Biochemist: Which surface does this 84-residue minibinder cover on its target, DNA-directed RNA polymerase subunit H?

Target: MRWKWLPYHEKLSMAQAKRELKALNIDIEELPLIKISDAVLIDMEERGVRIKVGDIIKISRNSKVAGEGYEYYRRVVL

Starting binder: SFAIALRVLSALERGDTEAAYRELAKLIDRVEDPFAKSDLNTYLALLPYGPNGRGRKQFSNPKMRKQAIAQMKEVIRRYMEENQ

A model of the two together, with the target as the first chain:
């Protein structure tokens, strides 16, 4: 893998995704989308994480510029 | 692609997030490394200027917006360092 600055990606259970998005007042239907063919999702599947359309991906990264980390969410589509 | 990356960074610095979206889309189209492309697409998706305006609530949240912009700048700077 040449690019070394990938943020952490985590598949959430639907129950956990609903809890976290509700706490942020964010509807699942308005989430930014990520194609199931995205290189990071293909890499996750190669490491044994099953990904399917409709899954919610939590993305996090720590950065000195942004202060302590941030988290945001994308929904898997074709 | 270095010049396009500079324009993305400049747009973000001046708060012109719609210009940043347009230039970021151009940059991503030229990126060959699929993981770099994936990382940059994360930020393109967060900017609410794409189809159906998705991401608007996350990007309208002041804390999430500030963090996303700071992260976009960081990723753009790292891309420039690796491709200078």
């Amino acid at each position: 893998m040449r690019w070394k600055w990938l943020p952490y990606h985590e598949k959430l259970s639907m129950a956990q995704a609903k809890r976290e998005l509700k706490a942020l007042n964010i509807d699942i239907e308005e989430l930014p989308l990520i194609k199931i063919s995205d290189a990071v999702l293909i890499d996750m599947e190669e490491r044994g994480v099953r990904i399917k359309v409709g899954d919610i991906i939590k993305i996090s990264r720590n950065s000195k510029v942004a202060g302590e980390g941030y988290e945001y969410y994308r929904r898997v589509v074709l | 692609s270095f010049a396009i990356a500079l324009r993305v960074l400049s747009a973000l610095e001046r708060g012109d997030t719609e210009a940043a979206y347009r230039e970021l889309a151009k940059l991503i189209d030229r990126v060959e490394d699929p993981f770099a492309k994936s990382d940059l697409n994360t930020y393109l998706a967060l900017l609410p200027y794409g189809p159906n305006g998705r991401g608007r609530k996350q990007f309208s949240n002041p804390k999430m917006r500030k963090q996303a912009i700071a992260q976009m700048k960081e990723v753009i700077r790292r891309y420039m360092e690796e491709n200078q």

Structural biologist: It covers the target's N-terminal loop around Trp3, a strand surface bearing Arg61 and Tyr72, and the stretch around Glu30. Every structure and binding outcome here is computed, not measured.

Biochemist: Each round edits the incumbent, the best binder so far. What effect do P34H, D39Y and A45N have?

Structural biologist: Unfavourable: predicted binding suffers. In binder helix 3, Tyr39 lies against the target's N-terminal loop but loses aspartate's hydrogen bond to Trp3 and salt bridge to Arg61, a plausible cost. His34 remains peripheral, while Asn45 meets target Pro32 and Arg74.

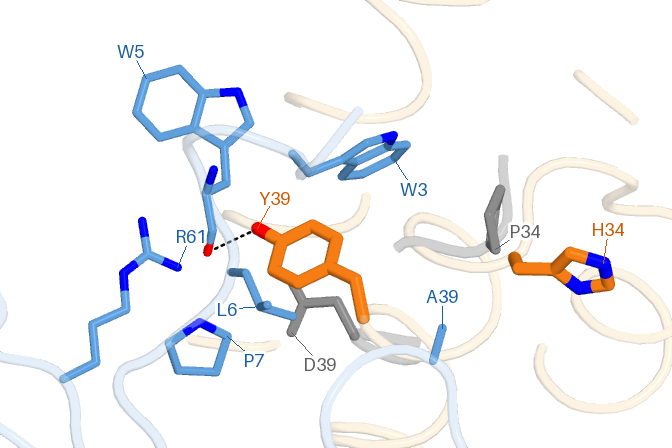
D39Y and P34H near target Trp3, Ala39 and Arg61, with old side chains gray, new ones orange and target residues blue. Only one of the repeated predictions is pictured each time, with dashes for its possible hydrogen bonds; the description keeps to bonds found in a majority of the models.

Biochemist: Does the binder attach better after D33S and L46V?

Structural biologist: No, it is predicted to attach less well. Ser33, in a binder loop, loses aspartate's hydrogen bond to the target's Trp3 backbone. The smaller Val46 still touches target Tyr72, so the lost bond may matter more.

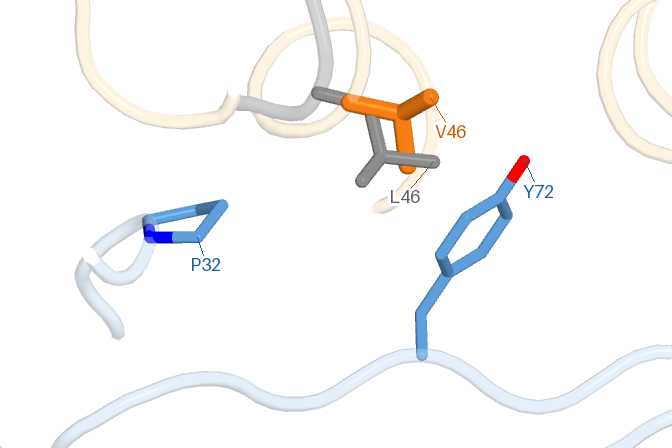
L46V beside target Pro32 and Tyr72.

Biochemist: Do Q58E, Q71E and R78L reduce its hold?

Structural biologist: Yes, the modelled hold is reduced. Glu58 in binder helix 4 loses a hydrogen bond to the target's Tyr73 backbone, and Glu71 in helix 5 loses one to target Arg61. Leu78 still rests on target Trp5, so I suspect the glutamates.

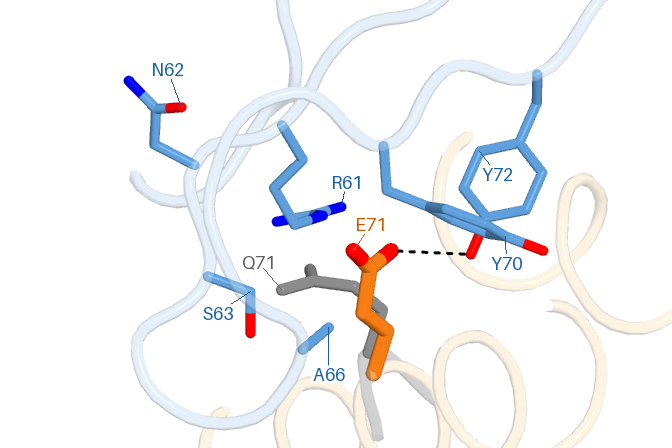
Q71E among target Arg61, Ser63, Tyr70 and Tyr72.

Biochemist: Does binding survive A45S and Q67L intact?

Structural biologist: Yes, intact in the prediction, though the incumbent stays. Binder Ser45 only grazes the target, as alanine did, and Leu67 takes over glutamine's contact with target Tyr70.

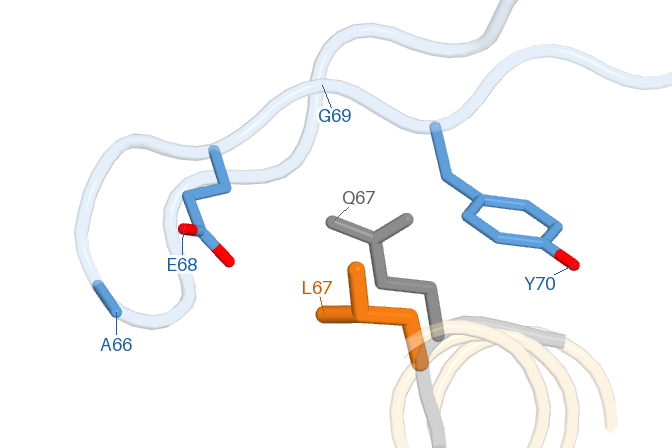
Q67L beside target Tyr70.

Biochemist: Do F35T and Q67I make a better or worse binder?

Structural biologist: Neither; it is predicted to stay comparable, and neither edit is kept. Binder Thr35 retains target Trp3 and Leu6 but loses phenylalanine's reach to Ala39 and Asp43. Ile67 still meets target Tyr70.

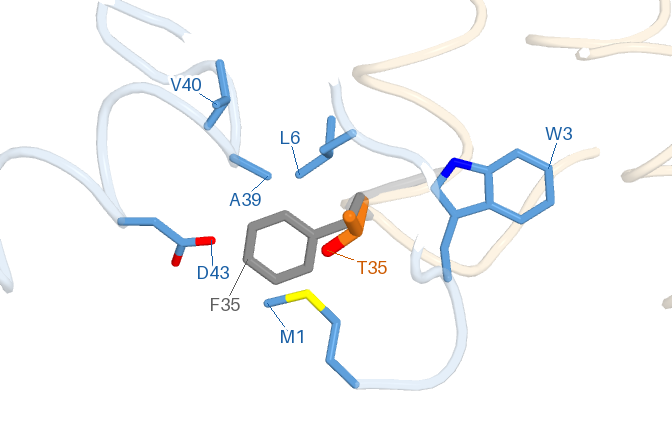
F35T near target Trp3, Leu6, Ala39 and Asp43.

Biochemist: Are A36I and Q71M expected to increase affinity?

Structural biologist: No change is expected, so the incumbent stands. Binder Ile36 touches target Trp3, as alanine did. Met71 lies against target Arg61 and Tyr70 without glutamine's hydrogen bond. Binder Asp39 also loses its polar links, and the contacts don't explain why that is tolerated.

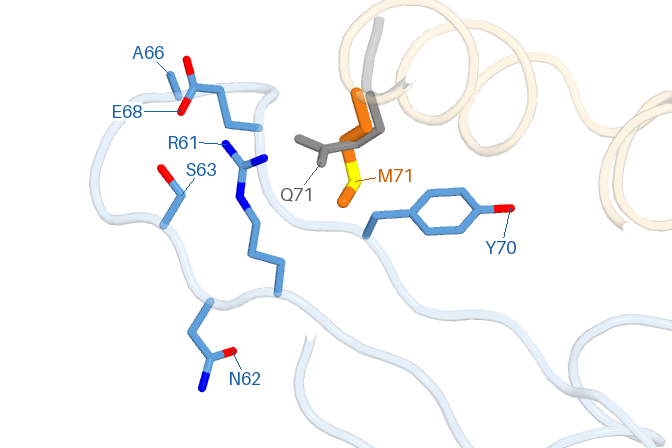
Q71M beside target Arg61 and Tyr70.

Biochemist: Characterise the effect of A36L, S38A and D39E.

Structural biologist: Strongly unfavourable in the prediction, with no reliable bound arrangement to inspect. Binder Ala36 formerly touched target Trp3. Alanine cannot reproduce binder Ser38's hydrogen bond to target Asp38, and the longer Glu39 may fit poorly between target Trp3 and Arg61.

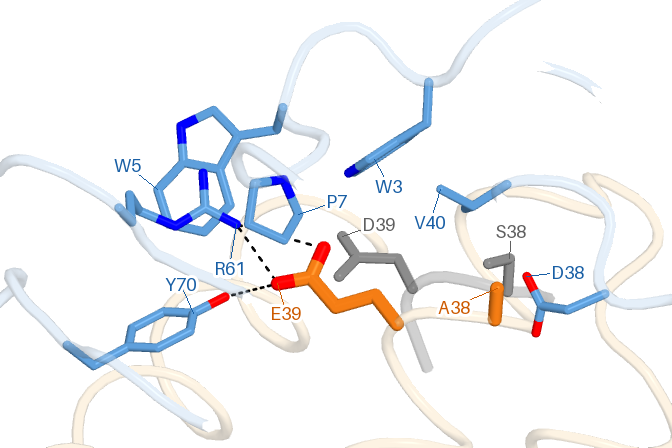
D39E and S38A with target Trp3, Asp38 and Arg61.

Biochemist: Is attachment better with F35V and L46E?

Structural biologist: No, predicted attachment is far poorer, and the binder cannot be placed with confidence. Position 35 loses its ring beside target Trp3 and Leu6, but similarly sized threonine was tolerated. I therefore suspect Glu46, which puts a charge where leucine met target Tyr72.

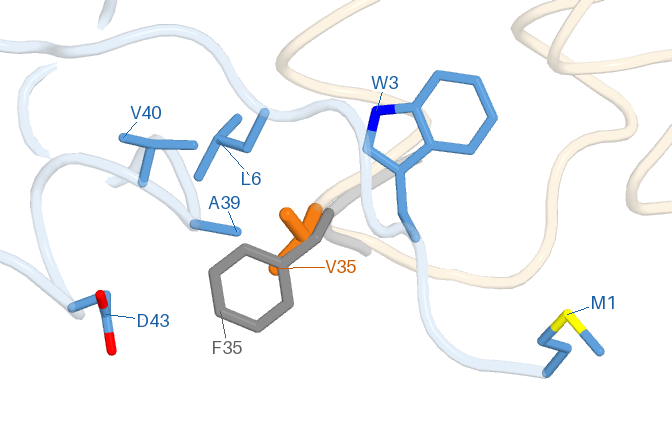
F35V near target Trp3, Leu6 and Ala39.

Biochemist: Do D33E and A36L loosen the hold?

Structural biologist: No, the modelled hold becomes firmer, making this the incumbent. Binder Glu33 keeps the hydrogen bond to the target's Trp3 backbone, and its longer chain now lies against Arg2 and Trp3. Leu36 offers that tryptophan more hydrocarbon than alanine did. Either could help, and A36L now looks an unlikely sole cause of the earlier collapse.

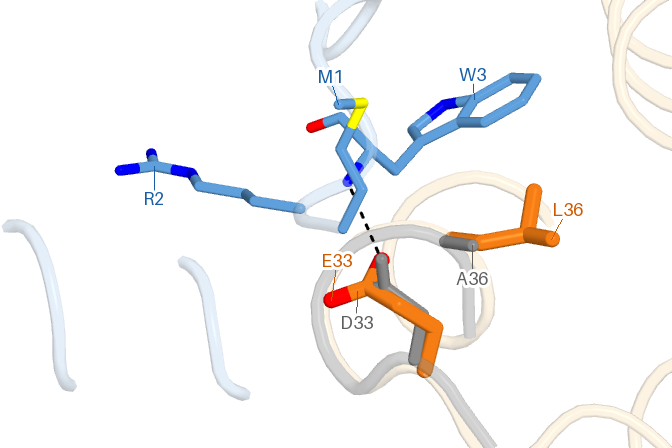
D33E and A36L beside target Arg2 and Trp3.

Biochemist: Does binding come through R54H and Q67R intact?

Structural biologist: No, it is predicted to weaken. His54, in a binder loop, eases the charge opposition with target Arg75 but loses Pro32. Arg67 forms a salt bridge with target Glu68 while giving up a hydrogen bond to the Gly69 backbone. Better charge matching apparently isn't enough.

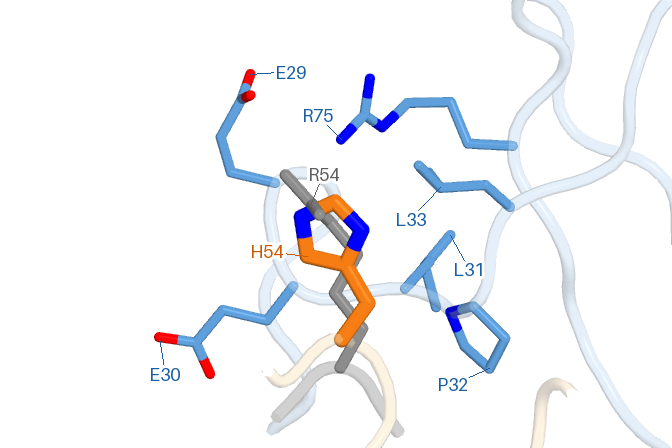
R54H near target Glu30, Pro32, Leu33 and Arg75.

Biochemist: Is it a better or worse binder with S38N and Y79K?

Structural biologist: Worse, by prediction. Binder Asn38 keeps serine's hydrogen bond to target Asp38 and adds one to His9. Lys79 meets target Trp3, which tyrosine only brushed. Those gains don't explain the result, though binder Gly55 does lose its backbone bond to target Glu30.

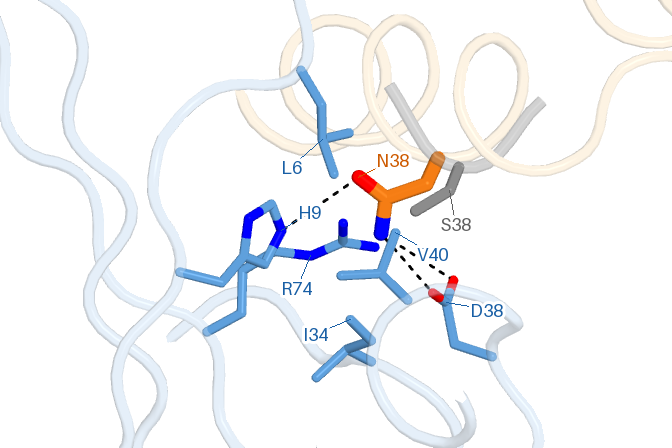
S38N beside target His9, Asp38 and Val40.

Biochemist: Should G55M and Y79W raise affinity?

Structural biologist: No; a decrease is expected. Binder Trp79 gains contact with target Trp3, but Met55 loses the backbone hydrogen bond to target Glu30 and finds no stable partner. Glycine may permit a loop shape that methionine disfavours.

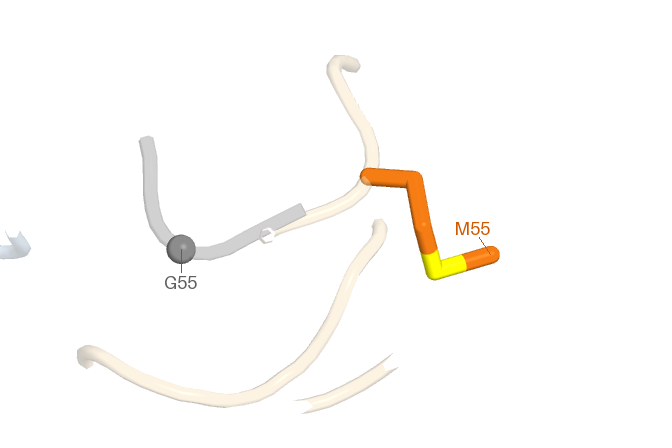
G55M, with the old binder overlaid on the new pose and no target residue near enough to draw.

Biochemist: What do Q58Y, M64L and Q71G do to binding?

Structural biologist: They are favourable: predicted binding improves, and all are carried forward. Binder Tyr58 keeps glutamine's contacts with target Ile26 and the Tyr73 backbone, and adds Pro32, a good partner for an aromatic ring. Leu64 and Gly71 withdraw from target Tyr72 and Tyr70, respectively. That may make room for binder Tyr43, which now hydrogen-bonds to Tyr72, but no edit is tested alone.

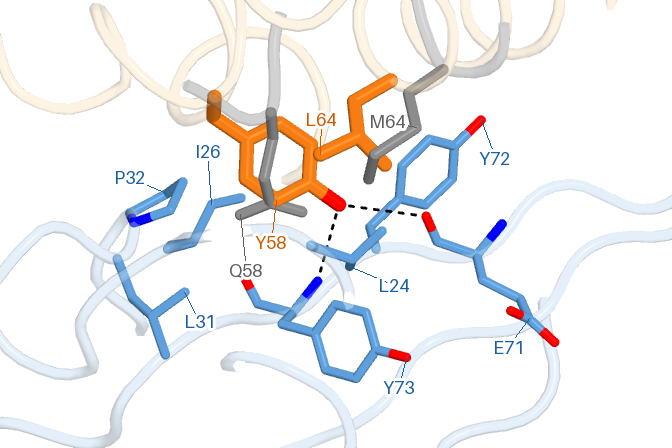
Q58Y and M64L near target Ile26, Pro32, Tyr72 and Tyr73.

Biochemist: Does it attach better after A68H and A70M?

Structural biologist: No, less well in the model. In binder helix 5, His68 presses on target Tyr72, and Met70 trades target Tyr70 for Val65 and Ala66. Binder Tyr43 loses its hydrogen bond to Tyr72, perhaps through crowding.

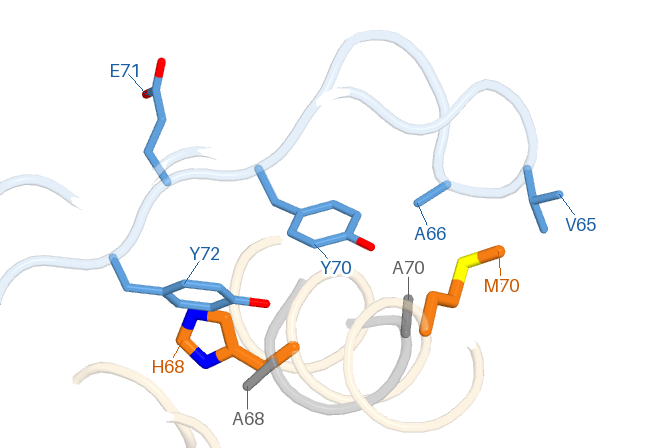
A70M and A68H near target Val65, Ala66, Tyr70 and Tyr72.

Biochemist: Do F35E and V75D reduce the hold?

Structural biologist: Yes, the predicted hold is greatly reduced. Binder Glu35 loses phenylalanine's contacts with target Ala39 and Val40 and sits near negatively charged Asp43, suggesting repulsion. Binder Glu33 also leaves target Arg2 and Trp3. Asp75 gains a salt bridge to target Arg61, which valine only skimmed, without rescuing the design.

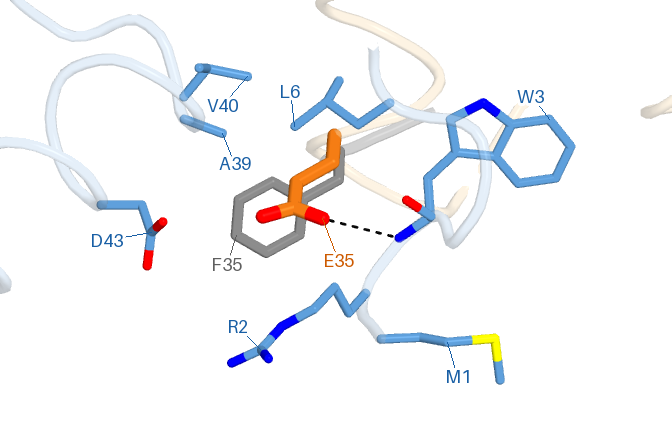
F35E near target Trp3, Val40 and Asp43.

Biochemist: Does binding survive L36F, S38R and D39E?

Structural biologist: No, predicted binding weakens sharply, leaving no trustworthy complex. The edits enlarge binder residues that met target Trp3, Asp38 and Arg61, possibly overfilling the site. Both rounds combining D39E with replacement of Ser38 collapse, so those effects cannot be separated.

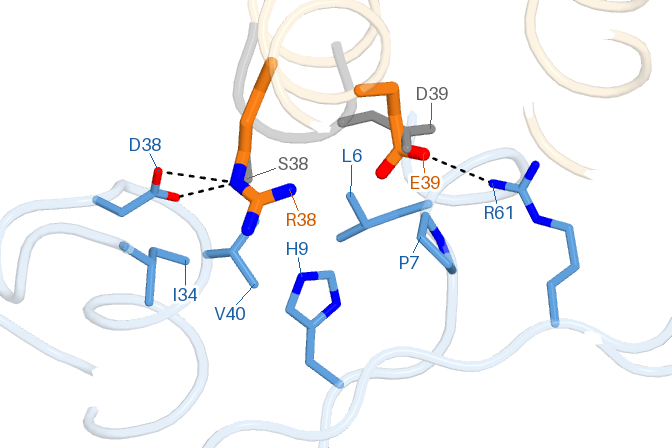
D39E and S38R with target Asp38 and Arg61.

Biochemist: Do L64R and R78E yield a better or worse binder?

Structural biologist: A worse one, as modelled. Binder Arg64 hydrogen-bonds to the target's Glu71 backbone, which leucine hardly reached. Glu78 keeps arginine's contacts with target Trp3 and Trp5 and pairs with Lys64. However, binder Tyr43 again loses its bond to target Tyr72, which may offset these gains.

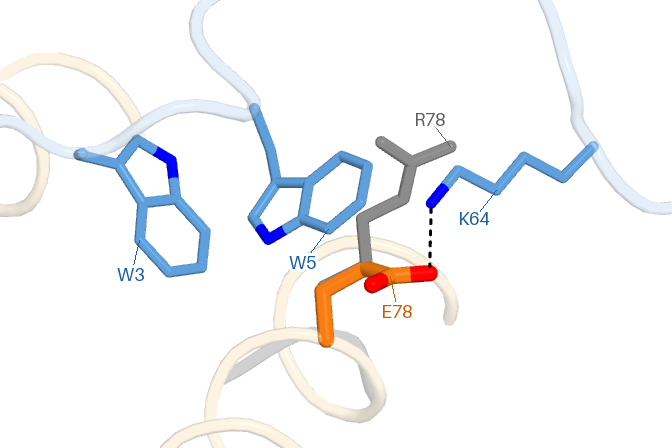
R78E beside target Trp3, Trp5 and Lys64.

Biochemist: Are L46I and R78L expected to increase affinity?

Structural biologist: Yes, an increase is expected, and this becomes the incumbent. Binder Ile46 retains target Pro32 and Tyr72. Leu78 keeps target Trp3 and Trp5, where an uncharged, greasy side chain plausibly suits the rings better. Binder Val75 also settles against Trp3. The edits share the credit.

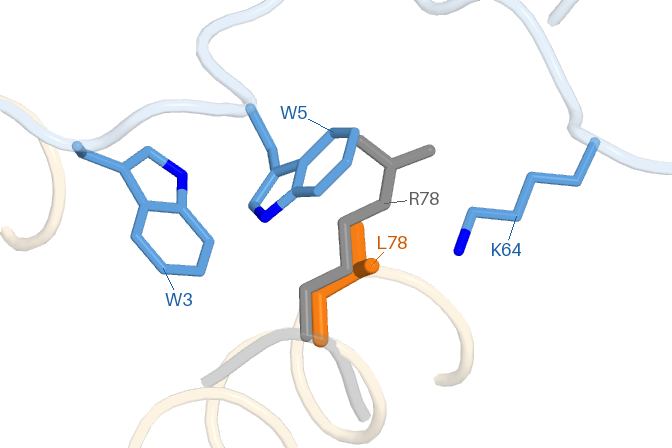
R78L beside target Trp3 and Trp5.

Biochemist: Which design is best overall?

Structural biologist: That one, carrying D33E, A36L, L46I, Q58Y, M64L, Q71G and R78L. It is predicted to bind far better than the starting binder, with a confidently modelled interface.

Final binder: SFAIALRVLSALERGDTEAAYRELAKLIDRVEEPFLKSDLNTYLAILPYGPNGRGRKYFSNPKLRKQAIAGMKEVIRLYMEENQ

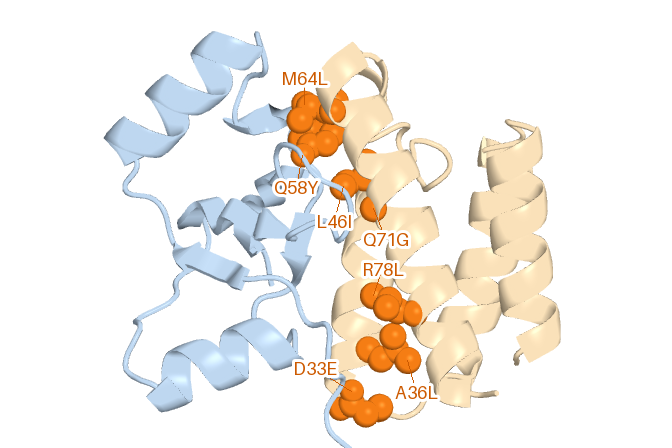
The final complex, with the target pale blue, the binder pale orange and changed side chains as orange spheres.

Biochemist: What does this target want from a binder?

Structural biologist: The predictions favour hydrophobic cover around target Trp3, Trp5 and Leu6, supplied by binder Phe35, Leu36, Val75 and Leu78, with Glu33 bonding to the Trp3 backbone. They favour compact polar residues alongside: binder Ser38 for target Asp38, and binder Asp39 for target Trp3 and Arg61.

Around target Pro32 and Tyr72, they favour a branched hydrophobic residue at binder position 46, tyrosines at 43 and 58, and small residues at 68, 70 and 71, with Arg54 and Gly55 kept in the neighbouring loop.

Since the edits come in groups, the cautions are inferences: avoid acids at binder positions 35 and 46, larger residues at 38 and 39, and new salt bridges gained at the expense of existing packing or hydrogen bonds.